# Nanobody edits at a loop and strand site on pXO2-32

A loop leucine, flanked by a proline and a nearby aspartate, marks this site on the target, the uncharacterized Bacillus anthracis protein pXO2-32/BXB0031/GBAA_pXO2_0031. All structures and binding outcomes here are computed predictions, not measurements.

Target sequence: CGGSSVPYKKDDTYKDSKDNFITITAENEWRVKGSQNSEANYKVESTEYKGDSHSVVAISVKEKINGSDPLLVVNDYHYYILSPRENGFSLTPIGTSHPNSAQWKEFQEGFKGANDKEEFLKKEVANVNKQNIFKKTN

Starting nanobody (VHH): QVQLVESGGGLVQAGGSLRLSCAASGFTFSDYNVAWFRRAPGKEREFVAAIHRIGDSTFYTDSVKGRFTISRDHAKNTVSLQMNSLRPEDTAVYYCATALGIIWGFYWGQGTRVTVSA

A model of the two together, with the target as the first chain:
Amino acid sequence: CGGSSVPYKKDDTYKDSKDNFITITAENEWRVKGSQNSEANYKVESTEYKGDSHSVVAISVKEKINGSDPLLVVNDYHYYILSPRENGFSLTPIGTSHPNSAQWKEFQEGFKGANDKEEFLKKEVANVNKQNIFKKTN
Amino acid sequence: QVQLVESGGGLVQAGGSLRLSCAASGFTFSDYNVAWFRRAPGKEREFVAAIHRIGDSTFYTDSVKGRFTISRDHAKNTVSLQMNSLRPEDTAVYYCATALGIIWGFYWGQGTRVTVSA
């Protein structure tokens, strides 16, 4: 959709290597079923931090379907760099999005100062070895 | 790069107290929800207590309410579990854990052993 860097169609499904399953339920909503009996609906929102193909999204818990995960809190959210991949995408965490987070402030300052926004985002992705790579299943 | 290190375990008589500590490196605890879990011999890991990043709200499993207190020291980048009125059934290896993202699952420490003798 125009202005959105999230490539998706309603009802598309994706899976990572740890059997986390994403179903696209609306333009900005995912249903995620995790391998640890965790299931929730999430909001996925675009942000101003974007390059040509890489972009930062805010992913937040909208509602819990399975409420047994003590670390999953409704309306809690985190920033990820969403990167295109062959037949899917990857998510690279930036850390918490709390306004006073040192990790988030550092990212914002780095992005603001970068001459090449896309290269900045690619470099951030390359520096992290904790990416989730999601491949389309349907 | 990301590490969680638990400490403070040991042998204590029933009715006694211990204070467990979890130190983080490679990230800042104040930015994340943190929990303590425990694993008794022959059993699966179970939730004990959690402290949430927003408001430092705390949550406890029923069996430890009133006896255990989770707290966070933002300056030292640590989370602690004060365990009072210990019982033999509290005997377990205690782990601190955090999720650095909504989808990534938990990062775990190596654990610290707590043994409560009758």
């Amino acid at each position: 959709c125009g202005g959105s860097s999230v490539p998706y169609k309603k009802d598309d499904t994706y899976k990572d290597s740890k059997d986390n399953f994403i179903t696209i339920t609306a333009e900005n909503e995912w249903r995620v079923k995790g391998s640890q009996n965790s299931e929730a609906n999430y909001k996925v929102e675009s942000t101003e931090y974007k390059g040509d193909s890489h972009s930062v999204v805010a992913i937040s818990v909208k509602e819990k379907i399975n409420g047994s995960d003590p670390l999953l809190v409704v309306n809690d959210y985190h920033y990820y760099i969403l990167s295109p991949r062959e037949n899917g995408f990857s998510l690279t965490p930036i850390g918490t999005s709390h306004p006073n987070s040192a990790q988030w402030k550092e990212f914002q300052e780095g992005f603001k100062g970068a001459n090449d926004k896309e290269e900045f985002l690619k470099k951030e992705v390359a520096n992290v070895n904790k990416q989730n790579i999601f491949k389309k299943t349907n | 790069q990301v590490q969680l290190v638990e400490s403070g375990g040991g042998l204590v008589q029933a009715g006694g107290s211990l204070r467990l500590s979890c130190a983080a490196s490679g990230f800042t605890f104040s930015d994340y929800n943190v929990a303590w879990f425990r694993r008794a011999p022959g059993k699966e890991r179970e939730f004990v207590a959690a402290i949430h990043r927003i408001g430092d709200s705390t949550f406890y499993t029923d069996s430890v309410k009133g006896r255990f207190t989770i707290s966070r020291d933002h300056a030292k980048n640590t989370v602690s579990l004060q365990m009072n009125s210990l019982r033999p059934e509290d005997t377990a290896v205690y782990y601190c854990a955090t999720a650095l993202g909504i989808i990534w699952g938990f990062y775990w420490g190596q654990g610290t052993r707590v043994t409560v003798s009758a």

Numbering is sequential along each chain. Initially, binder Asn33, Ala35 and Phe106 meet that leucine, Leu71, while framework Phe37 and Phe47 cover target Pro70. Each mutant is compared with the parent sequence, the best design so far.

## I102M and I103Y

What this CDR3 pair does to predicted binding is reduce it. In the parent, Ile102 lies against target Tyr42, Ile59, Ser60, Val61 and His78, and the Ile103 backbone hydrogen-bonds to target Asn20. Longer side chains may fit poorly, but the mutant cannot be placed reliably and neither edit is isolated. Both are dropped.

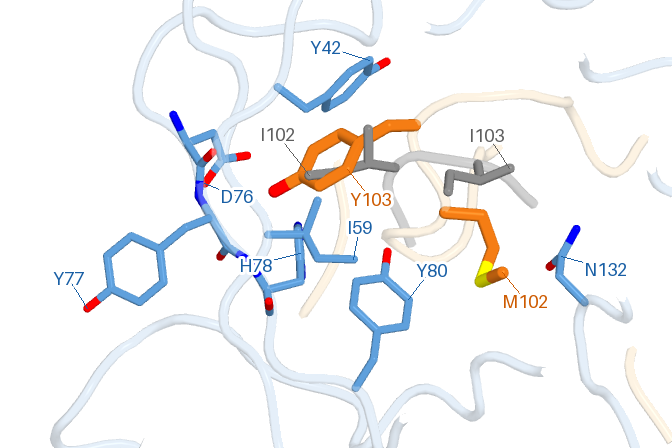
I102M and I103Y near target Tyr42, Ile59 and Tyr80, with old side chains gray, new ones orange and target residues blue. The close-ups each come from a single predicted structure, whose polar contacts are dashed; a bond that most other predictions lack is treated as absent in the text.

## Y107W

Here Y107W lowers predicted binding and is discarded. Tyr107, in CDR3, has no persistent target contact, and the mutant's placement is uncertain, so the contacts do not explain the loss.

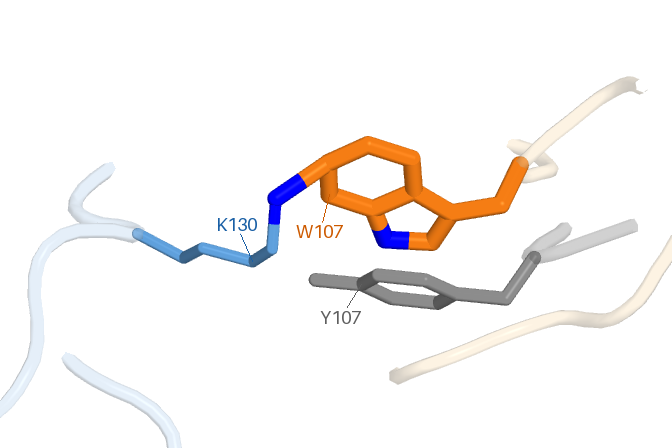
Y107W with target Lys130.

## W104T

With W104T, the binder is predicted to hold the target about as firmly. CDR3 Trp104 spans target Tyr80, Leu91 and Pro93 and hydrogen-bonds to Asn132; threonine touches only Asn132. New contacts elsewhere, including binder Leu100 against target Lys130, may compensate, or the indole may contribute little overall. The parent sequence stands.

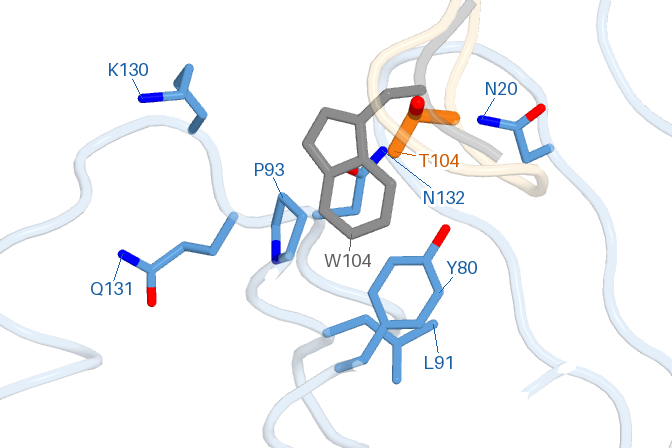
W104T with target Tyr80, Leu91, Pro93 and Asn132.

## R53H and I102N

For R53H with I102N, the consequence is weaker predicted binding. In the parent, CDR2 Arg53 forms a salt bridge with target Asp76. Histidine is shorter and mostly neutral, while asparagine brings a polar amide to the largely hydrophobic surroundings of binder Ile102. Either could hurt, but no dependable pose emerges. Neither is kept.

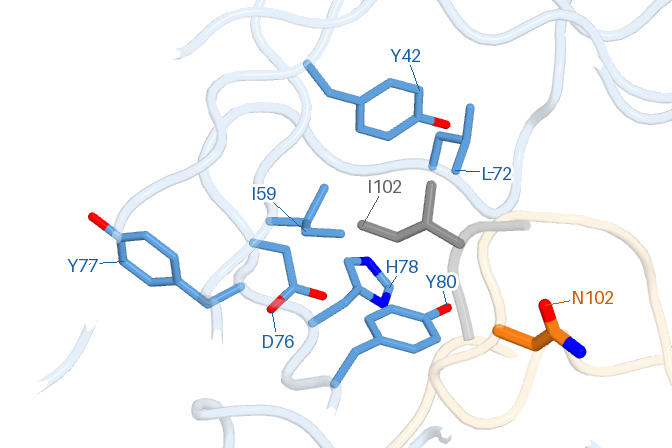
I102N with target Tyr42, Ile59, His78 and Tyr80.

## N33F and G101L

Once N33F and G101L are in the sequence, expected affinity is lower. CDR1 Asn33 hydrogen-bonds to target Asp76 and the Leu71 backbone, which a phenyl ring cannot do. CDR3 Gly101 only grazes target Tyr80, and leucine might constrain the loop. The mutant's geometry is unresolved, leaving both explanations tentative, and the pair is dropped.

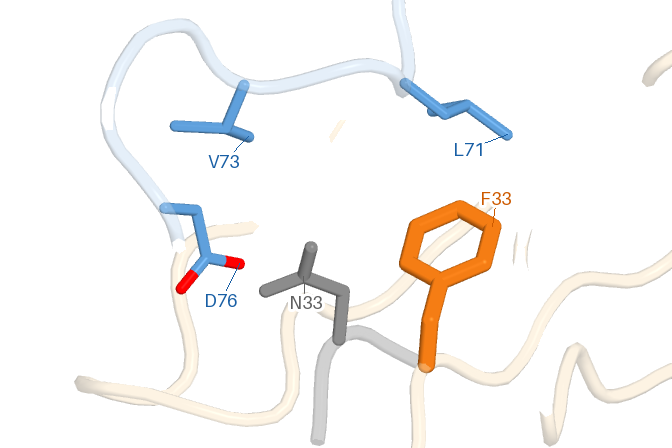
N33F with target Leu71, Val73 and Asp76.

## A99K

What A99K does to modelled binding is improve it. Ala99, in CDR3, scarcely reaches target Leu71. Lysine rests against that leucine and forms a salt bridge with target Asp69. Its hydrocarbon stem and charged tip plausibly suit a loop with hydrophobic and acidic groups close together. A99K enters the parent sequence.

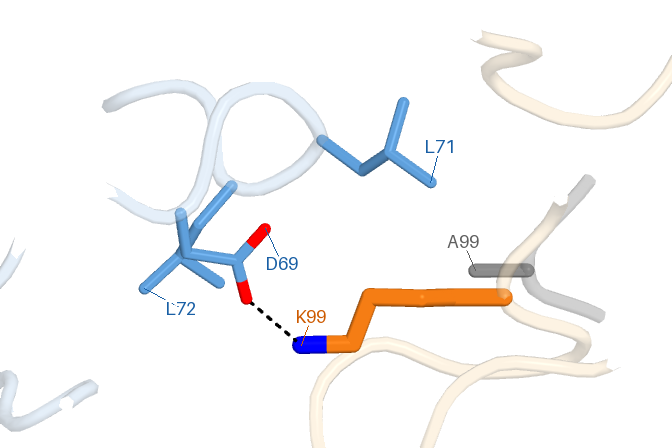
A99K with target Asp69, Leu71 and Leu72.

## W104G

Here W104G raises predicted binding and is carried forward. Glycine gives up the tryptophan's contacts with target Tyr80, Leu91, Pro93, Gln131 and Asn132, and merely brushes Asn20. These losses do not explain the gain. Since threonine was neutral in the earlier parent, glycine's backbone freedom may be what helps CDR3 settle.

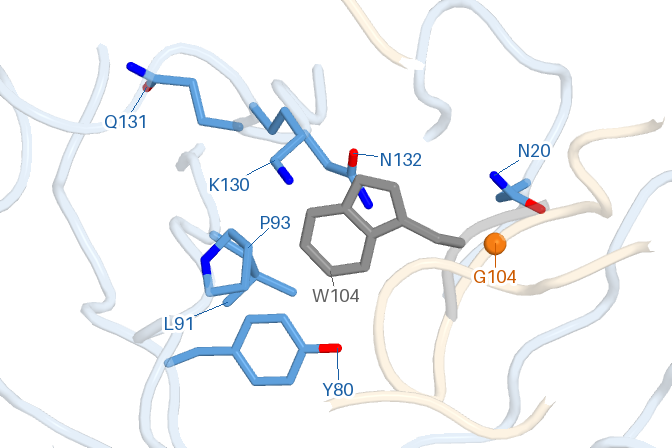
W104G with target Asn20, Tyr80, Leu91 and Asn132.

## I103Y

With I103Y alone, the modelled binder holds the target about as firmly. In the current parent, Ile103 sits among target Trp30, Val32, Tyr42 and Ile59. Tyrosine instead meets target Asn20, Tyr80, Leu91 and Phe134 and hydrogen-bonds to Asn132 as the pose shifts. One patch appears to be traded for another, and Ile103 stays.

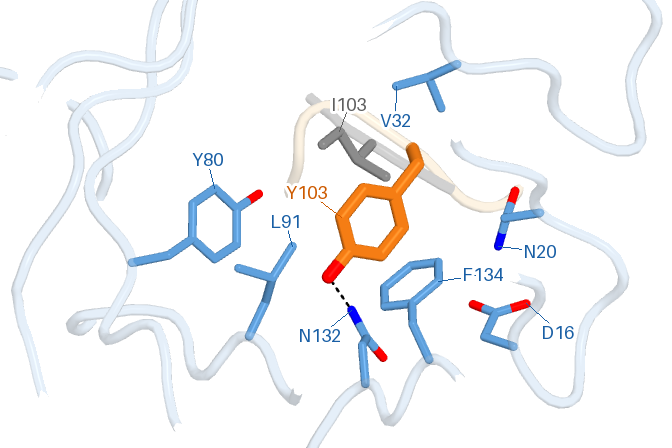
I103Y with target Asn20, Tyr80, Leu91, Asn132 and Phe134.

## Y32H and F106D

For Y32H with F106D, the result is slightly better predicted binding. In CDR1, position 32 exchanges contact with target His78 for a hydrogen bond to the Thr96 backbone. In CDR3, Asp106 loses the phenylalanine's packing and lies near the like charge of target Asp69, while binder Lys99 gains target Leu72. The gains may outweigh that repulsion, but neither edit can be credited alone. Both join the parent sequence.

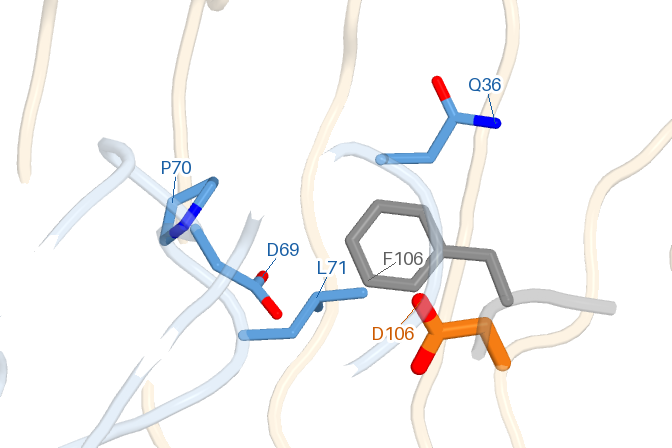
F106D with target Gln36, Asp69 and Leu71.

## A35T and R53K

Once A35T and R53K are present, computed affinity is far lower. Lys53 keeps the positive charge but hydrogen-bonds to target Ser97 instead of pairing with Asp76. CDR1 Thr35 only skims target Pro70 and Leu71, where alanine fitted closely. The pose shifts, separating binder Asn33 from Leu71 and binder Phe47 from Pro70. Added bulk, the lost salt bridge or both may be responsible. Neither edit is retained.

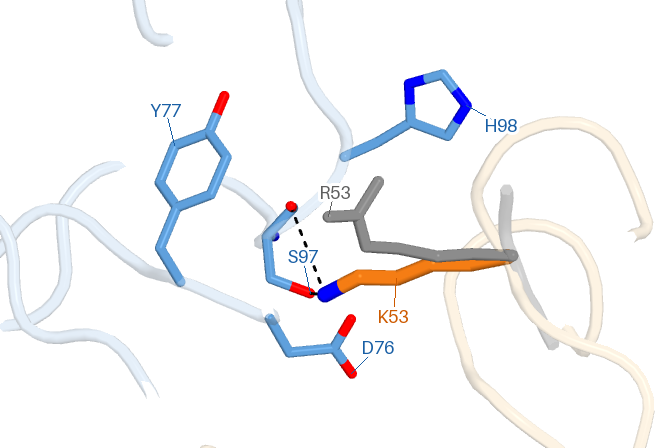
R53K with target Asp76, Ser97 and His98.

## N33I and V34Y

What this CDR1 pair does to predicted binding is weaken it. Ile33 still touches target Leu71 but loses the hydrogen bonds to its backbone and to Asp76, and Tyr34 finds no lasting target contact. As with N33F, losing the amide is a plausible cause, though not isolated. The parent sequence is unchanged.

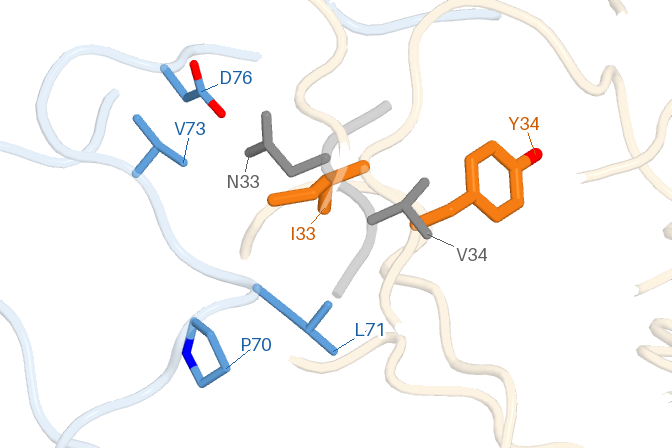
N33I and V34Y with target Pro70, Leu71 and Asp76.

## A97Y

Here A97Y keeps predicted binding roughly steady and is not adopted. At the base of CDR3, alanine hardly meets target Leu71, whereas tyrosine lies against it and hydrogen-bonds to target Gln36 and Asp69. The cost of stripping water from these polar groups may cancel the benefit.

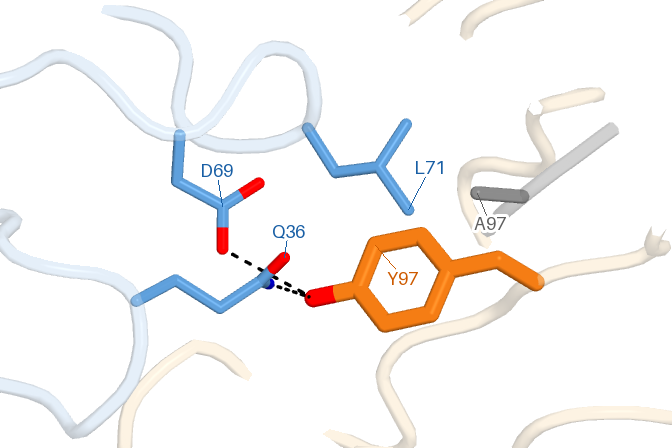
A97Y with target Gln36, Asp69 and Leu71.

## I103L

With I103L, the binder is expected to hold the target less firmly. Leucine retains target Val32, Tyr42 and Ile59 but loses Trp30 and the backbone hydrogen bond to Tyr80. Shape appears to matter within this patch, whereas the tolerated tyrosine found other partners. Isoleucine remains.

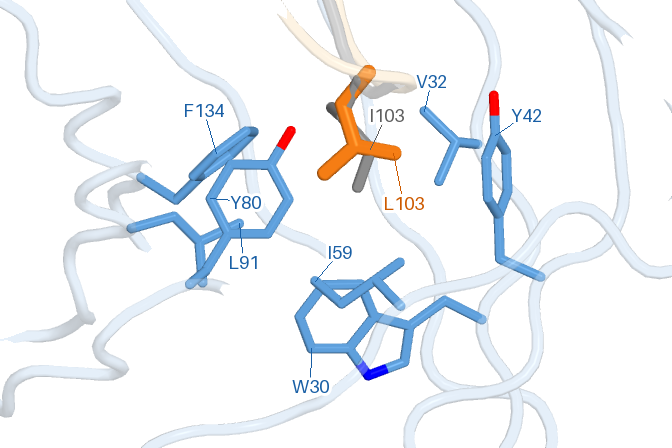
I103L with target Trp30, Val32, Tyr42, Ile59 and Tyr80.

## D31S

For D31S, the prediction is that binding probably worsens. CDR1 Asp31 rests against target Ser97 and His98; serine hydrogen-bonds to Thr96 and, through its backbone, to Ser97, but leaves His98. These contacts give no clear reason for a decline. Asp31 stays.

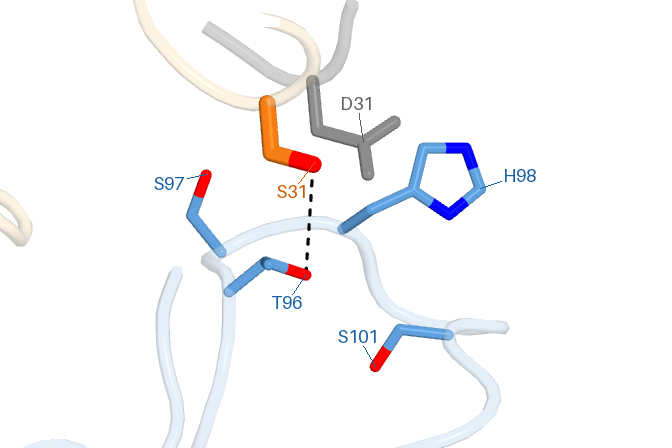
D31S with target Thr96, Ser97 and His98.

## V34T and G101V

Once V34T and G101V are introduced, predicted affinity is lower. Binder position 34 remains marginal to target Leu71. Val101 gains packing against target His78 and Pro93, but binder Ile103 loses target Val32. Replacing glycine may distort CDR3, consistent with the G101L mutant, although both came with a second edit. The pair is dropped.

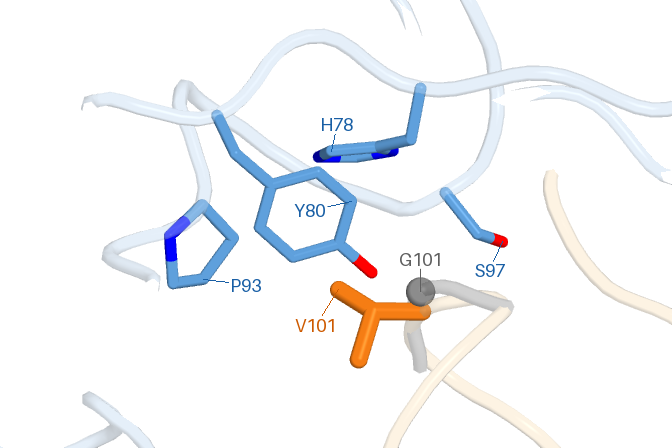
G101V with target His78, Tyr80 and Pro93.

## The design with Y32H, A99K, W104G and F106D

The best design carries these four edits. Its predicted binding is far better than the starting nanobody's, and its interface is modelled with moderate confidence.

Final sequence: QVQLVESGGGLVQAGGSLRLSCAASGFTFSDHNVAWFRRAPGKEREFVAAIHRIGDSTFYTDSVKGRFTISRDHAKNTVSLQMNSLRPEDTAVYYCATKLGIIGGDYWGQGTRVTVSA

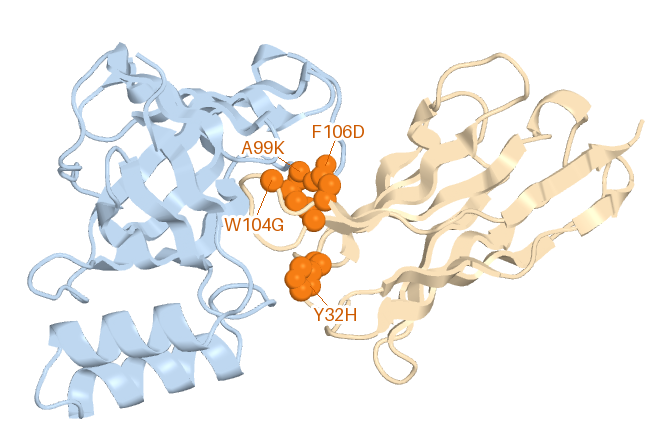
The final complex, with the target pale blue, the binder pale orange and side chains that differ from the start as orange spheres.

## What the target wants from a binder

Around the target's Asp69 to Asp76 stretch, the predictions favor close packing combined with polar partners. Binder Lys99 pairs with Asp69 and lies along Leu71, binder Arg53 pairs with Asp76, and binder Asn33 and His52 hydrogen-bond to the loop backbone. The binder's small Ala35 and aromatic Phe37 and Phe47 cover target Pro70.

Against the target's strands, they favor isoleucines at binder positions 102 and 103, flanked by glycine at 104 and perhaps 101. His32 and Asp106 are supported only as a pair, and Asp31 is probably worth keeping.

The predictions argue against leucine at binder position 103 and tryptophan at 107. From paired edits only, they also caution against hydrophobic residues at 33, added bulk at 35 or 101, and replacing Arg53 or Ile102. Extra contacts alone are a poor guide: tyrosine at 97 adds them without predicted benefit, while glycine at 104 sheds them and improves predicted binding.